The binder covers a largely helical surface of the Streptomyces protein LigA, where two tryptophans and an arginine lie beside a loop bearing acidic and nonpolar residues.

Target: MTVSKTPEQQWAATQKRLDGLKPAVARFTICDDLDLRSRLAQAKEDAADAENLLRNLTADDAPNRMLYEQRAETARTALAEAQKAFDAKAVVLRFTAIPRRELEELQAKHPASEQEESEGADFSINTFAPALISAASLDGMPVDYAQHCMDTWSSADARGLWQAAWSIQHAARTDLGKG

Starting nanobody: DVQLVESGGGLVQAGGSLRVSCAASGRIDAGYIVGWFRQAPGKEREFVAAIDLFFRTKYYADSVKGRFTISRDSAKNTVYLQMNSLKPEDTAVYYCAASTPRNVDDFFRPENIEYWGQGTQVTVSS

The predicted pose of the binder on its target:
């Protein structure tokens, strides 16, 4: 191996690349319009079905190929329209990983109660979750509002909000093989 | 990545009790739902029990309610299934399962599970 740079020069170049890495971002999307959500879900199903039928055509199906192509194009157009309508009404919240030391310090401020520990909890869910949601928010969500979400939103929406903030803390940028 | 290893299966008489354990390697934390499925010979894999590690809510299939109890020991990163009043119908391979669904209902479907254990045999003799 031929080395044209000193170890210090090689590290400086590597450090610049590391310092330039973008932080991982999780998105949490919420939409209260049930009709838009249903329309989007159906359009996704229809598009997937139409593409699958087109992909599986055989030579015996050649007389019908144009019909299947038209169905697929119609489904793609309907999906694009449904997606656009959904995106216009949806609210997107964004979260990022906080530094490891800050995460550990934050978690340490919210120890599980004795009862929570007996149920298997590692920390106080009721106080740590809103603290983390706020600390990880790229939208600047204050902790009072995060608490409000956890207290008043449906179980599924509260879990989703927590999941977005919590999971990004553990998303590795080195896991290239994850399925 | 998460690896799940079951243990504690075996042969037990009807009416008896058995506890199976699922030890996790890797990160199993408050973002996960962890639970148990079982598969009897010639049958599809079916949901048995789950615990939501965030809300700590426990879920049971109707066929095991009142007889089975799921619990977690976070210090050992282990989930347990205590099976009491066992019946021959409970004979199956029991699989530990883990995933991070947005809605807990998605956990009840085997196709939505992210991580499976290898399974442990539970046999209940009459």
């Amino acid at each position: 191996m031929t080395v044209s740079k000193t170890p210090e020069q090689q590290w400086a170049a590597t450090q610049k690349r590391l310092d330039g890495l973008k932080p991982a971002v999780a998105r949490f999307t919420i939409c209260d319009d049930l009709d838009l959500r249903s329309r989007l879900a159906q359009a996704k199903e229809d598009a997937a079905d139409a593409e699958n039928l087109l992909r599986n055509l055989t030579a015996d199906d050649a007389p019908n190929r144009m019909l299947y192509e038209q169905r697929a194009e119609t489904a793609r157009t309907a999906l694009a329209e449904a997606q656009k309508a959904f995106d216009a009404k949806a609210v997107v919240l964004r979260f990022t990983a906080i530094p490891r030391r800050e995460l550990e310090e934050l978690q340490a401020k919210h120890p599980a109660s004795e009862q929570e520990e007996s149920e298997g909890a590692d920390f106080s869910i009721n106080t740590f979750a809103p603290a983390l949601i706020s600390a990880a928010s790229l939208d600047g969500m204050p902790v009072d509002y995060a608490q409000h979400c956890m207290d008043t939103w449906s179980s599924a929406d509260a879990r989703g909000l927590w999941q977005a903030a919590w999971s990004i803390q553990h998303a590795a940028r080195t896991d290239l093989g994850k399925g | 990545d998460v690896q799940l290893v079951e243990s504690g299966g075996g042969l037990v008489q009807a009416g008896g009790s058995l506890r199976v354990s699922c030890a996790a390697s890797g990160r199993i934390d408050a973002g996960y739902i962890v639970g148990w499925f079982r598969q009897a010979p010639g049958k599809e894999r079916e949901f048995v029990a789950a615990i939501d590690l965030f809300f700590r809510t426990k879920y049971y299939a109707d066929s095991v309610k009142g007889r089975f109890t799921i619990s977690r020991d976070s210090a050992k990163n282990t989930v347990y299934l205590q099976m009491n009043s066992l019946k021959p119908e409970d004979t199956a391979v029991y699989y530990c399962a883990a995933s991070t669904p947005r809605n807990v209902d998605d956990f009840f479907r085997p196709e939505n599970i992210e991580y499976w254990g290898q399974g442990t045999q539970v046999t209940v003799s009459s």

Every structure and every verdict on binding here comes from computation, not measurement. Numbering is sequential along each chain, not by an antibody scheme; residues cited up to 105 are the binder's, and those from 116 onward are LigA's.

Initially, CDR1 meets target Phe123 and Trp166, while CDR2 sets Phe54 against a hydrophobic patch and forms salt bridges to Arg159 and Glu119. Each variant is made from, and compared with, the best design so far, the incumbent.

The binder is first changed by Ala30→Ile/Asp52→Leu, and a large impairment of binding is predicted. Ala30 in CDR1 rests against Phe123, and Asp52 in CDR2 pairs with Arg159. Leucine cannot replace that charge, a plausible cause, but the variant has no reliable placement to inspect.

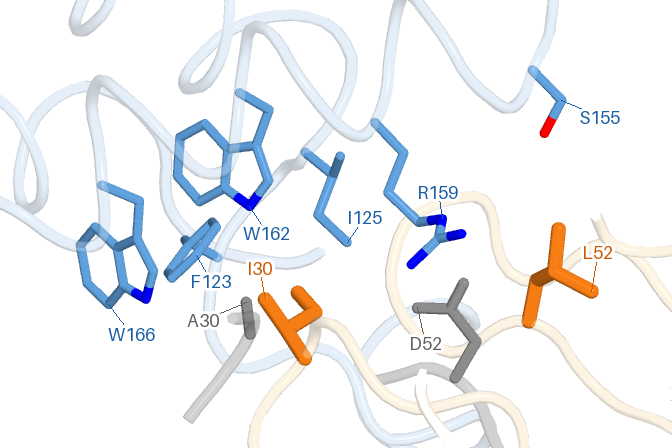
Ala30→Ile/Asp52→Leu near Phe123, Arg159 and Trp162, with old side chains gray, new ones orange and target residues blue. These views use one predicted model apiece and draw its polar contacts as dashes; the text counts only contacts that most of the models share.

The expectation for Ala30→Met/Arg102→Gln is stronger binding, and this variant becomes the incumbent. The longer, flexible methionine reaches Ala121 and Ile125 as well as Phe123. In CDR3, Arg102 only grazes Ala156 and Arg159, whereas glutamine lies against Gln163, which also gains a hydrogen bond from the Thr100 backbone. Broader nonpolar contact and less positive charge near Arg159 may both contribute.

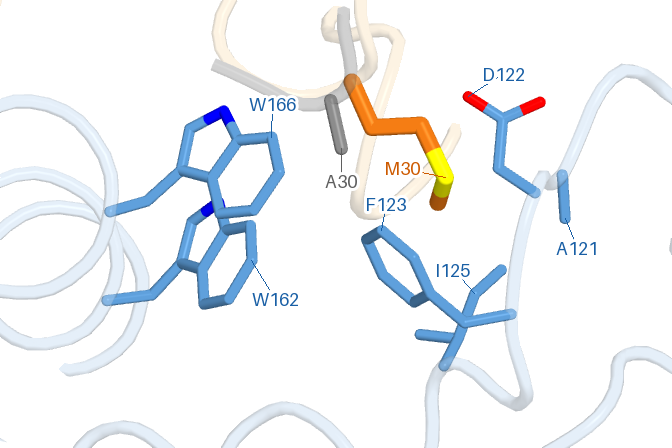
Ala30→Met with target Ala121, Phe123 and Ile125.

Under evaluation next is Asp29→Val/Asp52→Gln/Arg56→Lys, predicted to be a far looser binder. In the incumbent, Asp29 of CDR1 hydrogen-bonds to Trp166, while Asp52 and Arg56 pair with Arg159 and Glu119. No dependable complex emerges; since lysine keeps its charge, the lost carboxylates are the likelier cause.

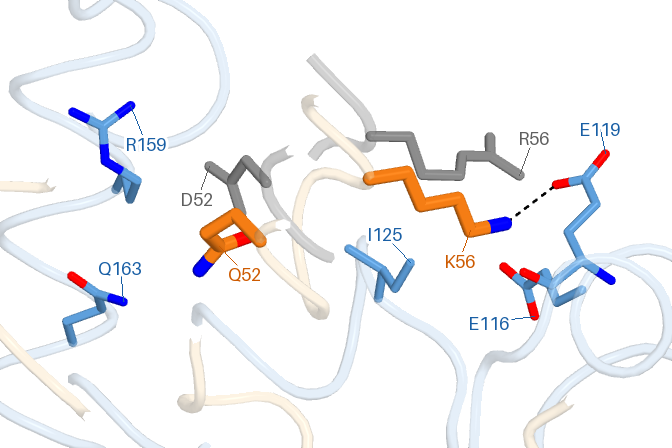
Arg56→Lys/Asp52→Gln with target Glu119 and Arg159.

Introducing Phe54→Thr/Arg56→Leu/Thr100→Tyr brings a large predicted enhancement, and all three mutations are carried forward. Phe54 contacts Ile125, Ala129, Met150 and Trp162, of which threonine keeps only Trp162. Leu56 trades the Glu119 salt bridge for packing against Glu116 and Ala121, and Tyr100 replaces a backbone hydrogen bond with packing along Gln163 and Ser167. Framework Arg72 and Ser74 engage Asp122 and the Met30 backbone bonds to Trp162, while some Arg159 contacts lapse. The binder seems to settle toward the target loop, though no single mutation can be credited.

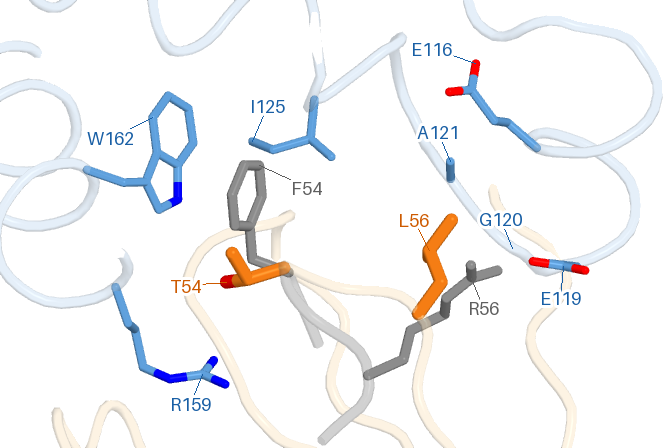
Phe54→Thr/Arg56→Leu with target Glu116, Glu119, Ala121 and Trp162.

Ile33→Trp/Asn103→Asp is expected to weaken binding greatly. Ile33 in CDR1 only brushes Arg159, and Asn103 in CDR3 has no stable partner, so existing contacts do not explain why the variant cannot be placed reliably. The bulky indole may disturb the binder's own loops.

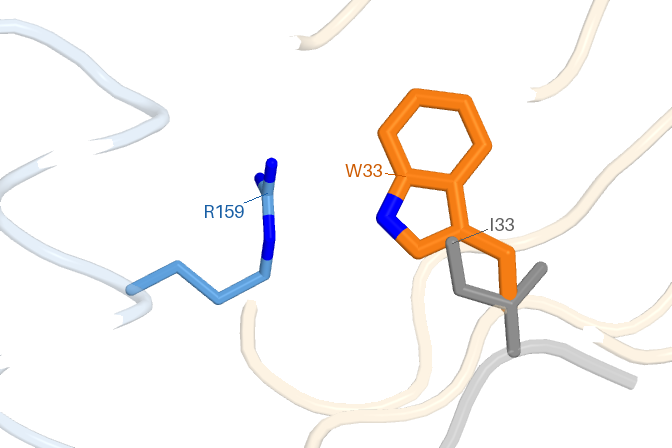
Ile33→Trp with target Arg159.

Next comes Ile33→Phe/Ile51→Val, modelled as a much looser binder. The two isoleucines merely skim Arg159 and Glu119, respectively, and their replacements' contacts are uncertain. An aromatic ring may fit poorly at position 33, although Val51 in CDR2 could also be responsible.

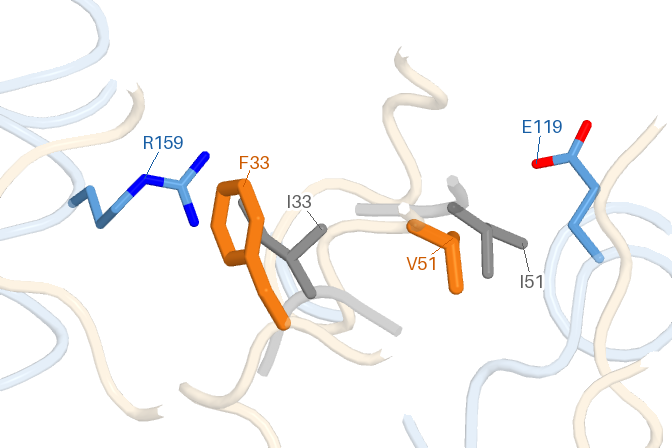
Ile33→Phe/Ile51→Val with target Glu119 and Arg159.

With Arg27→Asn/Ile33→Phe/Phe55→Tyr, the computed result is severe impairment. Arg27 in CDR1 lightly touches His170, while Phe55 in CDR2 lies against Met150 and Arg159, where an added hydroxyl might be hard to bury. The binding geometry is unresolved, and the recurring Phe33 confounds interpretation.

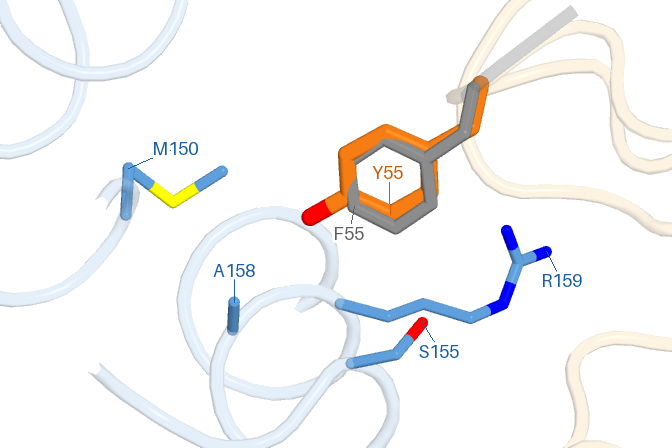
Phe55→Tyr with target Met150, Ala158 and Arg159.

The prediction is that Thr54→Met/Phe55→Trp/Tyr100→His weakens binding sharply. Both CDR2 side chains grow, near Trp162 and Met150, while a smaller, more polar ring replaces the tyrosine on Gln163 and Ser167. Crowding and lost packing are possible, but no trustworthy arrangement is available to distinguish them.

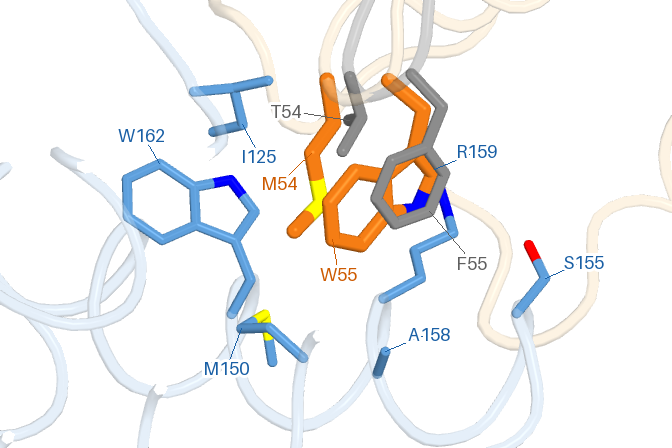
Phe55→Trp/Thr54→Met with target Met150, Arg159 and Trp162.

The reversion Met30→Ala/Leu56→Arg/Tyr100→Thr yields a far looser predicted binder. Ala30 keeps Phe123 but loses Ala121, Asp122 and the backbone bond to Trp162. Arg56 exchanges leucine's packing for the Glu119 salt bridge, and Thr100 offers only a backbone bond to Gln163. Contacts with Arg159 return, but Arg72 and Ser74 lose their bonds to the target loop, suggesting that holding this loop matters more than the recovered interactions.

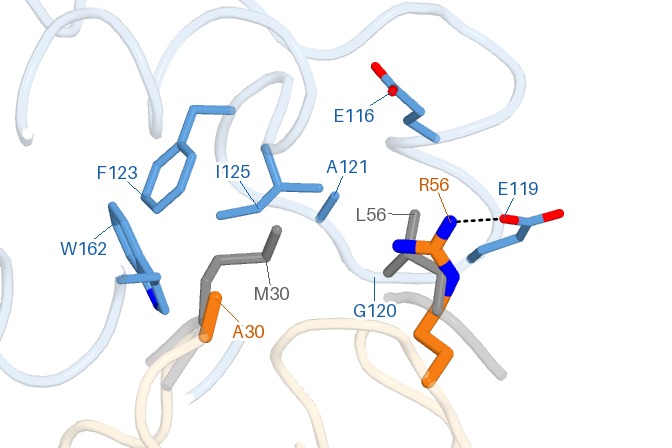
Met30→Ala/Leu56→Arg with target Glu119, Ala121 and Phe123.

The binder is altered by Met30→Arg/Phe55→Lys/Pro101→Thr, and predicted binding suffers heavily. Met30 and Phe55 supply nonpolar packing around Phe123 and Met150, and the Pro101 backbone bonds to Gln163. The new contacts are indeterminate, but positive charges probably suit neither packing site, especially beside Arg159.

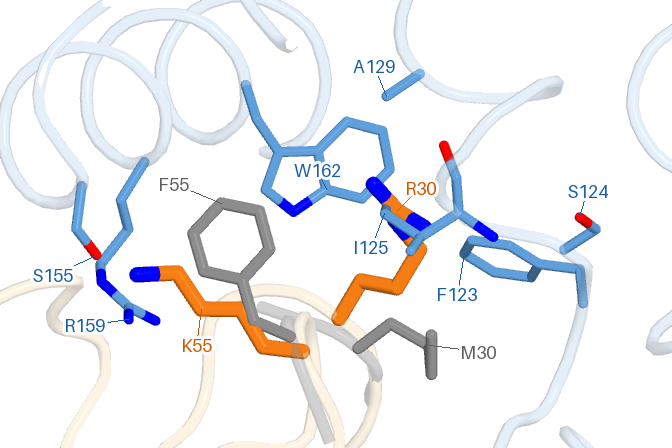
Phe55→Lys/Met30→Arg, overlaid on the earlier design's pose, with target Phe123, Arg159 and Trp162.

Met30→Ser/Thr54→Phe/Pro101→Val is computed to weaken binding greatly. Ser30 retains only Phe123, Phe54 regains its original hydrophobic patch, and Val101 preserves the backbone bond to Gln163. Leu56 exchanges Glu116 for Ile125. The restored aromatic contacts apparently fail to offset the loss of methionine, or are themselves unhelpful here.

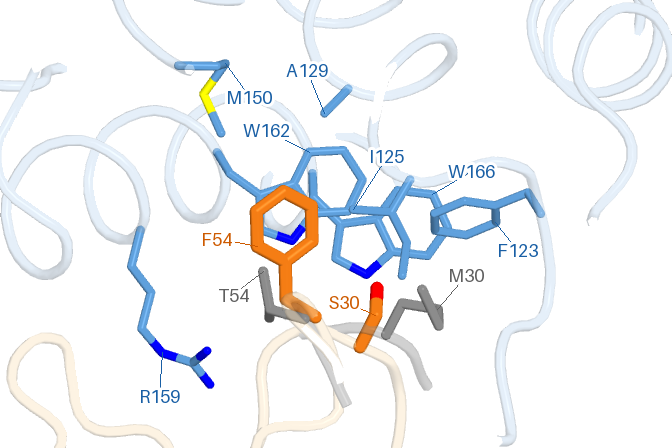
Met30→Ser/Thr54→Phe with target Phe123, Ile125, Met150 and Trp162.

The variant Pro101→Val/Asn103→Asp/Asp105→Glu is a tighter predicted binder and becomes the incumbent. Val101 keeps proline's backbone bond to Gln163, Asp103 newly grazes Ala156 and Arg159, and position 105 still has no steady partner. Elsewhere, Gly31 bonds to Gln163, Ser74 bonds to the Ala121 backbone and Phe55 reaches Ala158, while Leu56 leaves Glu116. A subtle CDR3 adjustment or attraction to Arg159 may be responsible. The tolerance of Asp103 here also points to Trp33 as the earlier liability.

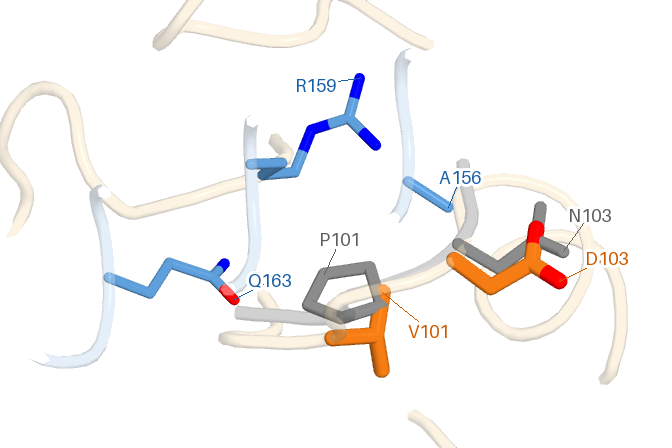
Pro101→Val/Asn103→Asp with target Ala156, Arg159 and Gln163.

After Met30→Val/Asp52→Val/Tyr100→Thr, a large impairment is predicted. These mutations shorten the side chain on target residues 121–123, remove the charge paired with Arg159 and take the ring away from Gln163 and Ser167. Any of these losses could explain why no convincing complex is found.

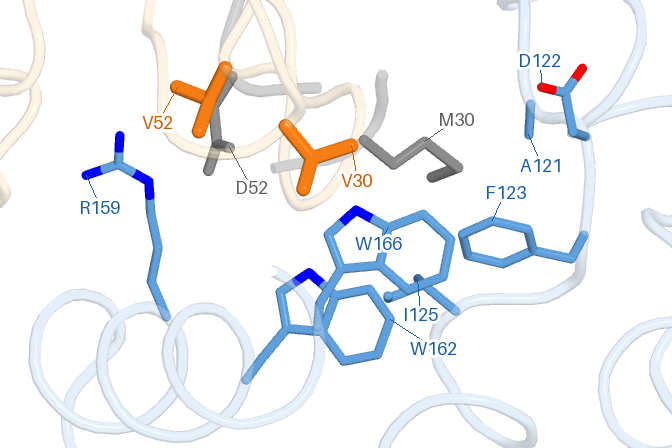
Met30→Val/Asp52→Val with target Ala121, Phe123 and Arg159.

The expectation for Asp29→His/Ile51→Val is much weaker binding. Histidine preserves aspartate's hydrogen bond and packing with Trp166 and adds His170, while Val51 loses a marginal contact with Glu119. Tyr100 gains a bond to the Gln163 backbone, and Ser74 loses its bond to Asp122. These modest shifts do not explain so large a decline.

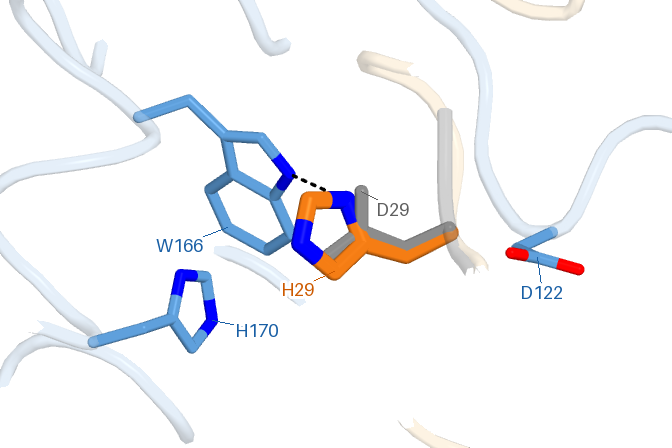
Asp29→His with target Asp122, Trp166 and His170.

Evaluation of Phe55→Gln/Tyr100→Asn/Gln102→Pro gives a far looser modelled binder. Two aromatic packing residues become amides. In the incumbent, Gln102 lies against Ala156 and Gly160, bonds to the Ala156 backbone and uses its own backbone to bond to Arg159. Proline, rigid and unable to donate hydrogen bonds, could disrupt this arrangement, although the variant's placement is uncertain.

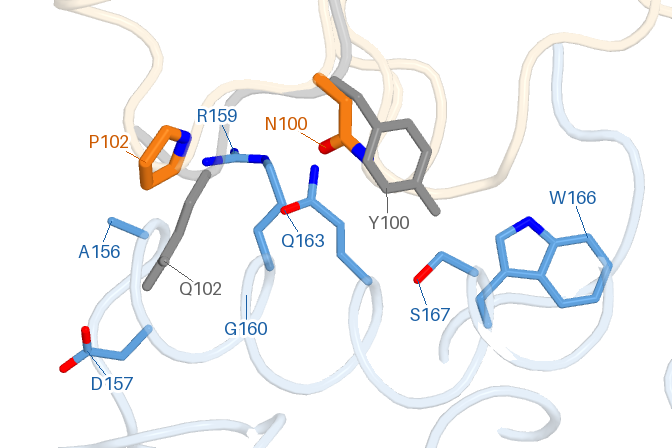
Gln102→Pro/Tyr100→Asn, overlaid on the earlier design's pose, with target Ala156, Gln163 and Ser167.

The binder is changed by Tyr59→Trp/Tyr100→Leu/Val101→Ala, and computed binding falls steeply. Tyr59 in CDR2 has no stable target contact and Val101 bonds through its backbone, so losing the Tyr100 ring from Gln163 and Ser167 is the most direct suspect. No reliable structure is available to confirm this.

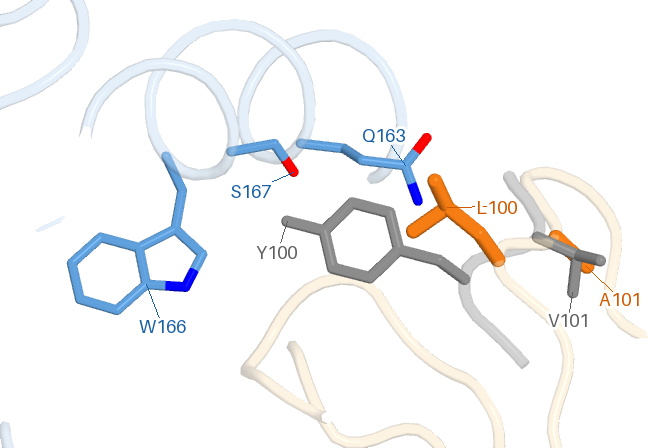
Tyr100→Leu/Val101→Ala with target Gln163, Trp166 and Ser167.

Thr54→Arg/Val104→Leu is expected to weaken binding severely. Thr54 sits against Ile125 and Trp162, whereas Val104 in CDR3 scarcely reaches Arg159. The variant finds no well-defined position, perhaps because a long, charged side chain is ill suited to that hydrophobic patch.

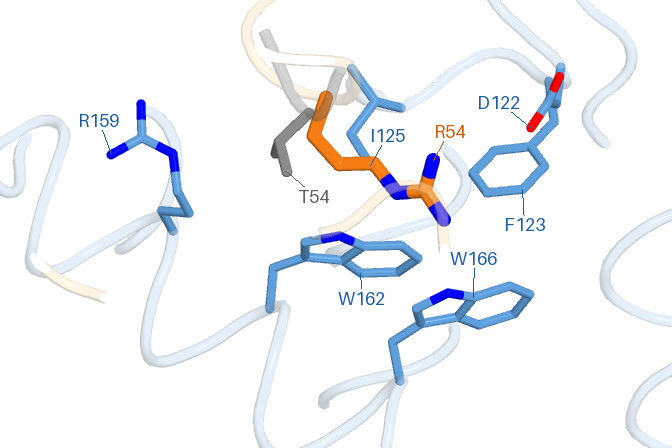
Thr54→Arg, overlaid on the earlier design's pose, with target Ile125, Arg159 and Trp162.

The best design overall carries Ala30→Met/Phe54→Thr/Arg56→Leu/Thr100→Tyr/Pro101→Val/Arg102→Gln/Asn103→Asp/Asp105→Glu. Its interface is confidently modelled, and its predicted binding is far better than the starting nanobody's.

Final design: DVQLVESGGGLVQAGGSLRVSCAASGRIDMGYIVGWFRQAPGKEREFVAAIDLTFLTKYYADSVKGRFTISRDSAKNTVYLQMNSLKPEDTAVYYCAASYVQDVEDFFRPENIEYWGQGTQVTVSS

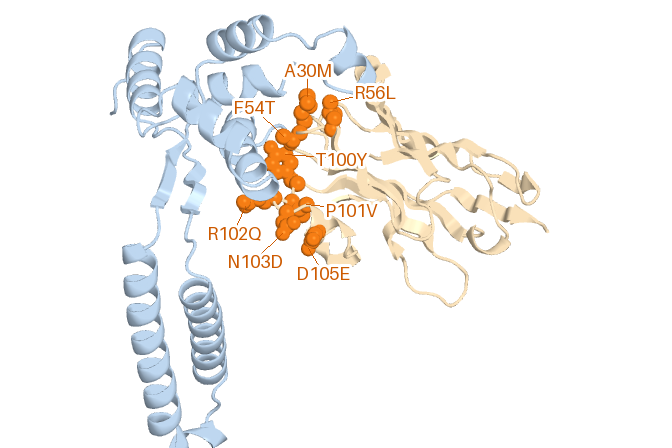
The final complex, with LigA pale blue, the binder pale orange and side chains that differ from the start as orange spheres.

The predictions favor a binder that holds both LigA's loop at residues 120–123 and its helix from Ala156 to Ser167, although mutations always come in groups, so individual preferences are inferred. On the loop side, they favor a long, nonpolar Met30 and an uncharged Leu56, with framework Arg72 and Ser74 bonding to Asp122. Along the helix, they favor acidic Asp52 opposite Arg159, Asp29 at Trp166, compact Thr54 at Trp162, Phe55 between Met150 and Arg159, and the Tyr100 ring over Gln163 and Ser167. Neutral Gln102 at Ala156 and backbone bonds from Gly31 and Val101 to Gln163 complete the interface. They disfavor combinations that put aromatic bulk at position 33, place positive charge at 30, 54 or 55, shorten Met30 or Ile51, or replace Asp29, Asp52, Phe55 or Tyr100.